# A nanobody against a strand of the electron transfer flavoprotein small subunit

A leucine stood out at this site, a hydrophobic side chain on a strand crowded with arginines and glutamates. It belonged to the target, the small subunit of a bacterial electron transfer flavoprotein, and the binder was a nanobody (VHH). All structures and binding effects here were computed rather than measured, so any of them could be mistaken.

Target sequence: MHAVVCIKQVPDTTDVKIDRKTNTLIREGVPSIVNPFDIHAIEEALRLKDRFGGRVTVISMGPSQARESLKKAISYGVDEAILISDRAFAGADTLATSYVLAQTIRAIGDKEPVDLVLCGKQAIDGDTAQVGPGIATRLGISQLTYVVKIRSIDLEKKEIVVERQLEGGREVLRAELPALLTVVKELNTSRYQSLPSMIRAARYDPPVWDKDSFDRDPSLLGLKGSPTKVSKVYVPPPREKGGIIAGDPEDPEKTVAELVDKLLECKIIG

Starting nanobody: DVQLQASGGGSVQAGGSLRLSCVASQNLRRFPNVGWYRQVPGSQRERVALIANKIIIYAGSVEGRFTISRDNAKNSIYLQMNNLKPEDSAVYYCRAKNDNAYWGQGTQVTVSS

In silico complex, binder last:
């Protein structure tokens, strides 16, 4: 079993200082933490590894400071943690970030097939709320959102059954593997780091994948072969859904559910 | 345009089973989203089961008891309903959806205690 977890380093909003002269936030010197929703994604991947054996790979796109988040993932017992960093990725929006992460996951899967991709429901800074759906779309895999429980996984049949929590109640989803899960805090309680894993993390130097890391393998050129090498090119909405619905960017599963519902309801009359 | 013909409803004792069928007038493969909804008089129509591309979704109230399936070769959508309860009594509507949504005419399911 191979699980890939997408994590983000975010500012610790509990350690914010105010400039009393300007009444503005002082951002310099604010420590960074792993996005709390992503901790639950790491923990679930580790629980699956405990049950089925295999590997957990963590990836993060960000500046060199994101190494600390990757080392923290290693301290929980993650097998490998990869930093995706390049000046070309600076200022990437949600669509561009989803593209880079999807290409990274594809490259990882080319070497060792990926059964699951896990992401937190959202980042506390509000920037990554829709990255998971974008990754799933680009990989052509099912996305299962707001996951509060994994009921079953059958690696032989390539099947997963999860529960999700929506405003209207709980639903049970069955999908084919590989799949992407966006998870919420109710899914699990994170483990404490072990001393051996903390020692390993202290010595761990995450490999860095930059834009040139994809040049050596033509199957990875999705990033380089895309018209989106130009930072101004926007990827159009997925054609199978027919449009963009205004929704809550911090709640991408609710937005997807609203899209499905609206497509179903819009045609009742006509 | 597609027309959907729902059938298989009826009366059954609690704990019993029914199988609903929905036959499309043409090529069901064109509809990645197919599902079953139900409506009790005075209430809004609720989603019971849905196949959305490769994902199968059930309402929590029917999970483990109901199974949706589709047979594209027969242009048919099915709902196997086991261990029926009185609260499952409703008119059941099938739906096939692509850019447009198409509904069956409904079939009544009545479950007596």

Residues were numbered sequentially along each chain, without an antibody numbering scheme. The leucine was target L173, and in the starting model the binder's CDR2 and adjoining framework ran alongside its strand. Binder I56, Y58 and G60 made main-chain hydrogen bonds to the backbone of target R174, V172 and R170 respectively, much as neighbouring strands pair in a sheet.

Binder I55 rested against target S142, L144 and L173, and binder I57 against target E171 and L173. From the framework, E63 formed a salt bridge with target R151 and leaned on target V172. Binder R47 paired with target E171, although this put it near the like charge of target R164.

## Y58T

Following Y58T, predicted binding to the target was greatly enhanced over the starting design. This CDR2 position hydrogen-bonded to target V172 through its main chain, both as tyrosine and as threonine, so the contacts alone did not explain the gain. The pose did shift. Threonine is β-branched and favors an extended backbone, and it may have suited the strand pairing better than the bulky ring did. This variant became the incumbent.

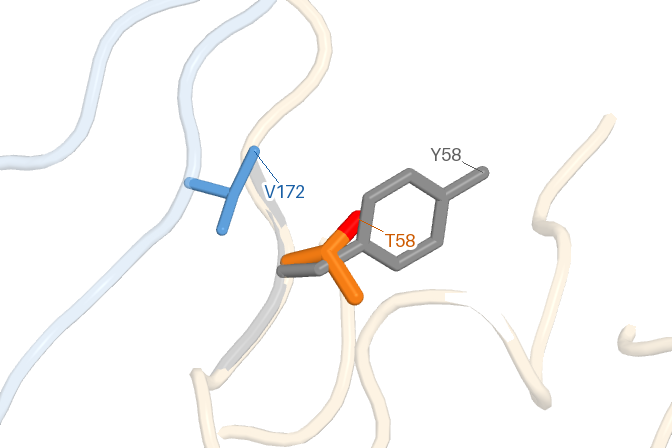
Y58T beside target V172, with the old binder laid onto the new pose and the old side chain in gray, the new one in orange and the target in blue. In every panel, a dashed line is a polar contact in that particular model; some don't hold up in repeat predictions, and the text doesn't count them.

## N98D

The binder with N98D was predicted to be a hit comparable to the incumbent. Neither the asparagine nor the aspartate at this CDR3 position kept up any contact with the target. The pose moved, but the new negative charge apparently had nothing close by to attract or repel. The swap was not kept.

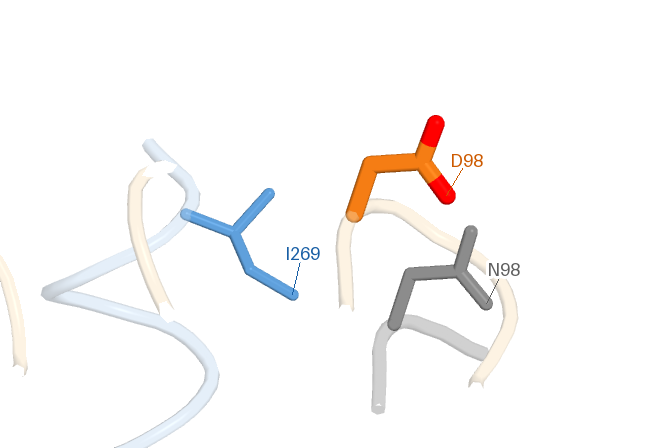
Binder N98D, shown with target I269.

## K54G

K54G, within CDR2, had a neutral influence on modelled binding. The lysine had only grazed target R174 and E176, and the glycine still brushed R174. As the pose adjusted, binder I55 picked up a contact with target A175, to no net benefit. Since the whole side chain could go, the lysine probably contributed little despite the nearby glutamate. The incumbent retained K54.

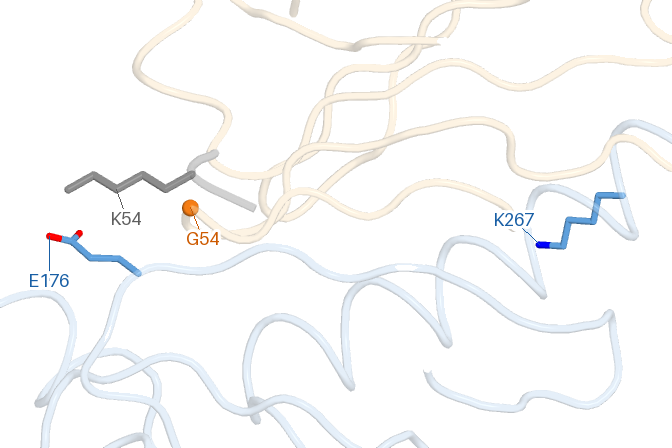
Binder K54G, shown with target E176 and K267.

## I55F+D99S

With I55F+D99S, the binder ranked far below the incumbent in predicted binding. I55 in CDR2 had nestled against target S142, L144 and L173, whereas D99 in CDR3 had no lasting partner on the target. The variant could not be placed with confidence, leaving no new contacts to inspect. A phenyl ring too large for the isoleucine's space was the natural suspect, but this variant could not separate the swaps. Both were dropped.

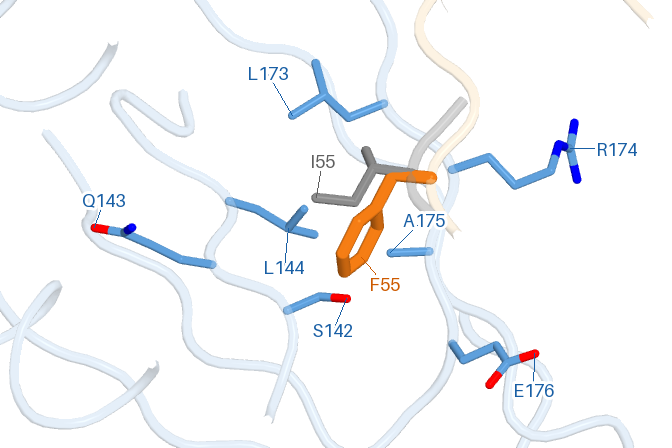
I55F among target S142, Q143, L144, L173, R174, A175 and E176, with the variant laid onto the earlier design's pose.

## N33P+I57L

N33P+I57L was expected to weaken binding severely. In the incumbent, N33 in CDR1 made only glancing contact with target E265, while I57 in CDR2 lay against target E171 and L173. No reliable pose emerged after the swaps. Proline could have distorted the end of CDR1, and leucine, which branches one carbon farther out than isoleucine, could have altered the fit along the strand. Either or both might have been responsible, and neither was carried forward.

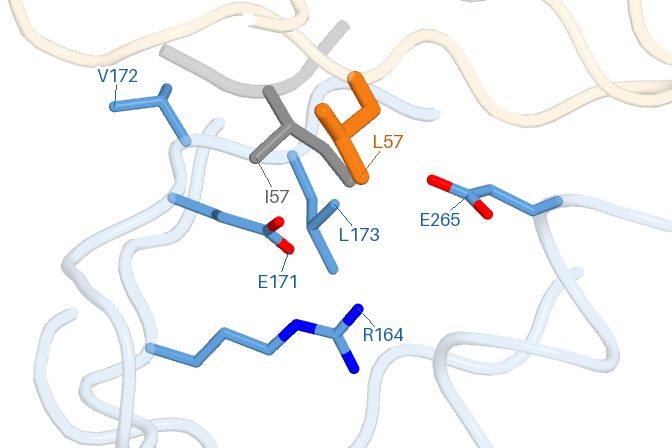
The I57L swap, shown with target R164, E171, V172, L173 and E265.

## P32G

Following P32G, computed binding was essentially unaltered. The CDR1 proline had sat against target E265 and I268, near the target's C-terminus, and in the shifted pose the glycine held no consistent contact. Giving up both that packing and the proline's rigidity at no clear cost suggested that this patch was peripheral. The incumbent stayed as it was.

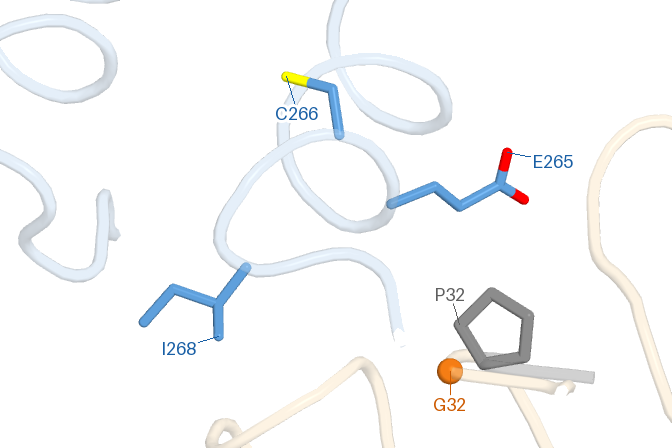
Binder P32G, shown with target E265, C266 and I268.

## I55P

I55P, within the binding region of CDR2, strongly disfavored binding in the prediction. Where the isoleucine had covered target S142, L144 and L173, the proline variant found no convincing placement. Proline offers less hydrophobic reach, and it constrained the backbone right beside binder I56, which paired with target R174. Either effect could have unsettled the interface. As a lone swap, it showed that position 55 was sensitive in its own right, and it was discarded.

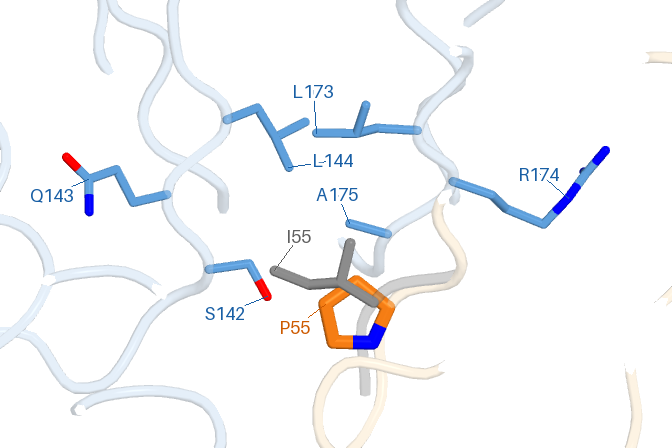
I55P among target S142, Q143, L144, L173, R174 and A175, with the variant laid onto the earlier design's pose.

## N33Q

In the model, N33Q within CDR1 neither favored nor disfavored binding. The asparagine's faint touch on target E265 disappeared as the pose moved, and the glutamine, the same amide on a longer arm, found no regular partner. As with P32G, a CDR1 contact to the target's C-terminal stretch looked dispensable. The swap was set aside.

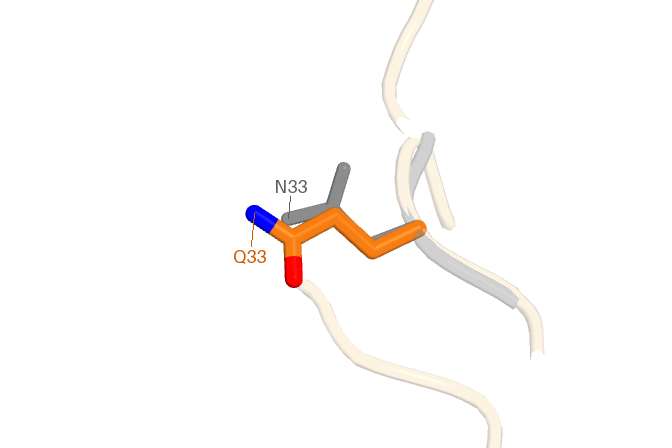
N33Q, with the old binder laid onto the new pose and no target residue close enough to be drawn.

## I55R

With I55R, the binder was predicted to rank far below the incumbent. The isoleucine's fit against target S142, L144 and L173 gave way to a complex too uncertain to interpret. Arginine would have brought a long, charged side chain to a surface made largely of leucines. Taken with the phenylalanine and proline variants, this suggested a need for a compact aliphatic residue that was comfortable in a strand. I55 stayed.

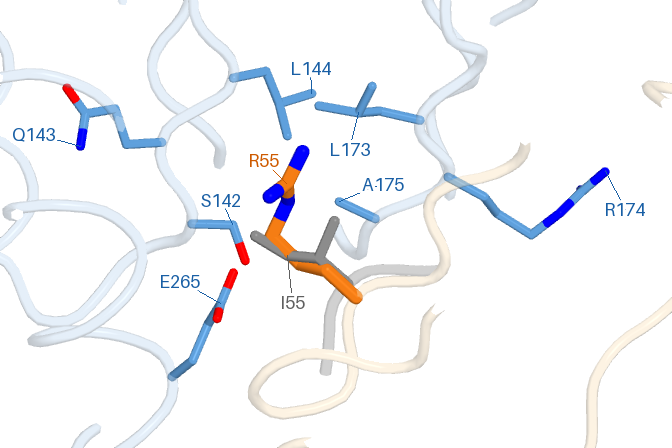
I55R among target S142, Q143, L144, L173, R174, A175 and E265, with the variant laid onto the earlier design's pose.

## D99G

D99G was expected to leave binding about as it was. The pose changed, but this CDR3 position did not durably engage the target as either aspartate or glycine, and the swap was not adopted. That tolerance made I55F the likelier cause of the loss in I55F+D99S, although the serine was never tried alone.

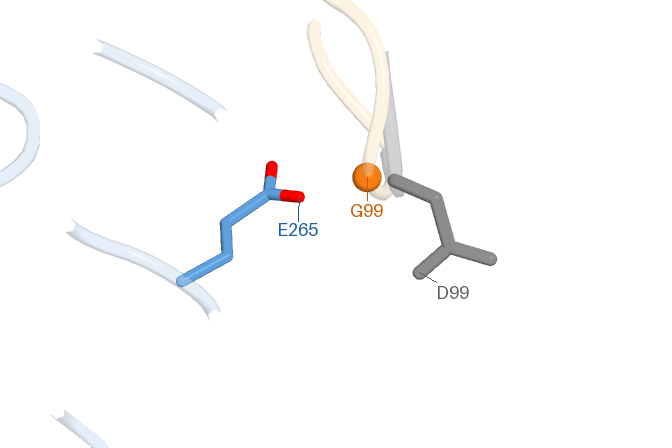
D99G near target E265, with the old binder laid onto the new pose.

## I57L

Following I57L on its own, predicted binding was sharply reduced. Leucine still lay against target E171 and L173, as isoleucine had, though in a shifted pose, so the identity of its neighbours did not account for the loss. The branch point may have mattered: isoleucine carries its bulk close to the main chain and favors strand geometry more than leucine does. This swap was enough to explain the poor showing of N33P+I57L, without establishing that the proline was harmless. The incumbent kept I57.

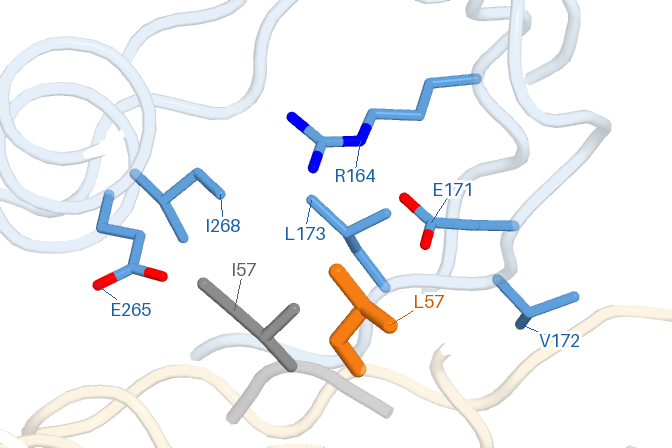
Binder I57L, shown with target R164, E171, V172, L173, E265 and I268.

## N53R

The binder with N53R was computed to be a stronger hit than the incumbent. The CDR2 asparagine had hydrogen-bonded to the backbone of target L264, yet the arginine made no persistent contact in the new pose. No added interaction explained the gain. Perhaps releasing that hydrogen bond let the nanobody settle more favorably along the strand. The swap was kept, and the incumbent now carried Y58T+N53R.

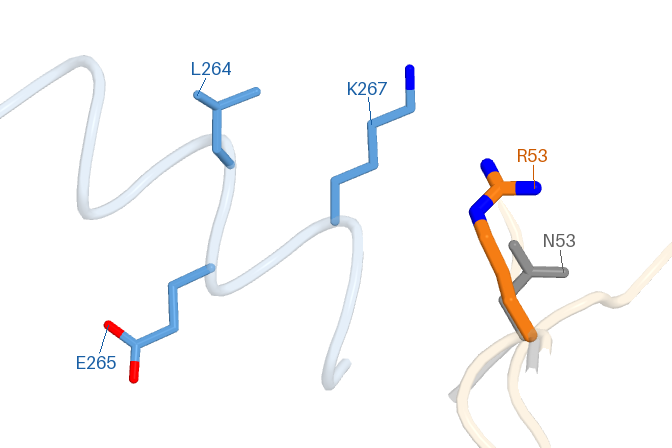
Binder N53R, shown with target L264, E265 and K267.

## N33E+R95E

N33E+R95E, in CDR1 and CDR3 respectively, favored binding in the model. In the incumbent, binder N33 had skimmed target C266, K267 and I269, and binder R95 had no settled contact. The pose shifted and neither glutamate held on to the target, so the contacts left this gain unexplained too.

The swaps made the binder more negative, which might have suited an arginine-rich site at long range. However, N53R had just helped while adding positive charge, so net charge was at best a partial account. Neither swap was tested alone, and both joined the incumbent as a pair.

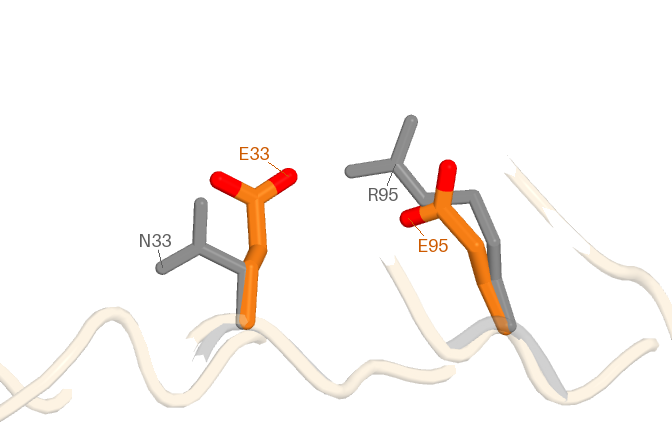
N33E+R95E, with the old binder laid onto the new pose and no target residue near enough to be drawn.

## R29K

With R29K, the binder ranked alongside the incumbent in predicted binding. This CDR1 swap preserved the positive charge, and although the pose moved, neither side chain stayed in touch with the target. A conservative change outside the contact surface presumably had little to act on, and it was not retained.

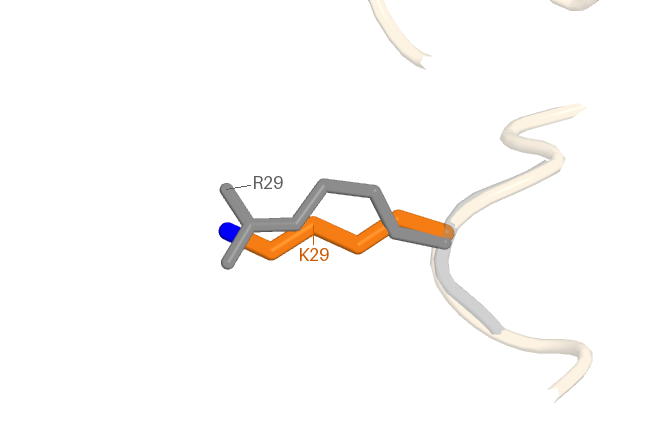
R29K, with the old binder laid onto the new pose and no target residue within drawing range.

## The resulting design

The best design overall carried N33E+N53R+Y58T+R95E and was predicted to bind far better than the starting nanobody.

Final sequence: DVQLQASGGGSVQAGGSLRLSCVASQNLRRFPEVGWYRQVPGSQRERVALIARKIIITAGSVEGRFTISRDNAKNSIYLQMNNLKPEDSAVYYCEAKNDNAYWGQGTQVTVSS

Its interface was modelled with confidence and preserved nearly all of the original arrangement. Of the swapped residues, only T58 was in steady contact with the target, through its backbone.

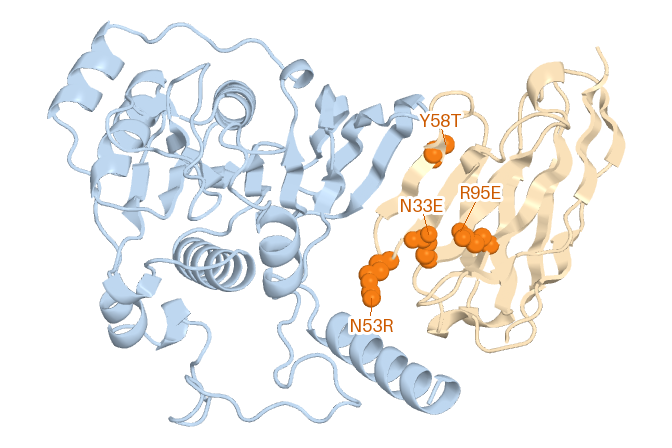
The whole final complex, with the target in pale blue, the binder in pale orange and the side chains that differ from the start as orange spheres.

## What this target wanted from a binder

The predictions favored a binder that paired its main chain with the target's strand, using positions 56, 58 and 60 against target R174, V172 and R170. Threonine at binder 58 was much preferred to tyrosine, plausibly for its strand-forming tendency. Binder R47 and E63 supplied charges complementary to target E171 and R151 in both the first and final models, though neither was ever varied.

Around target L173, the predictions favored isoleucine at both binder 55 and 57: hydrophobic, compact and β-branched. The swaps to avoid were proline, arginine and probably phenylalanine at 55, and even leucine at 57.

Away from the strand, the models preferred arginine at binder 53 and glutamates at 33 and 95 together, for reasons the contacts did not reveal, and were indifferent to the lone swaps tried at 29, 32, 54, 98 and 99. They tolerated the loss of contacts with the target's C-terminal stretch, and favored designs that kept the paired backbone and both isoleucines in place.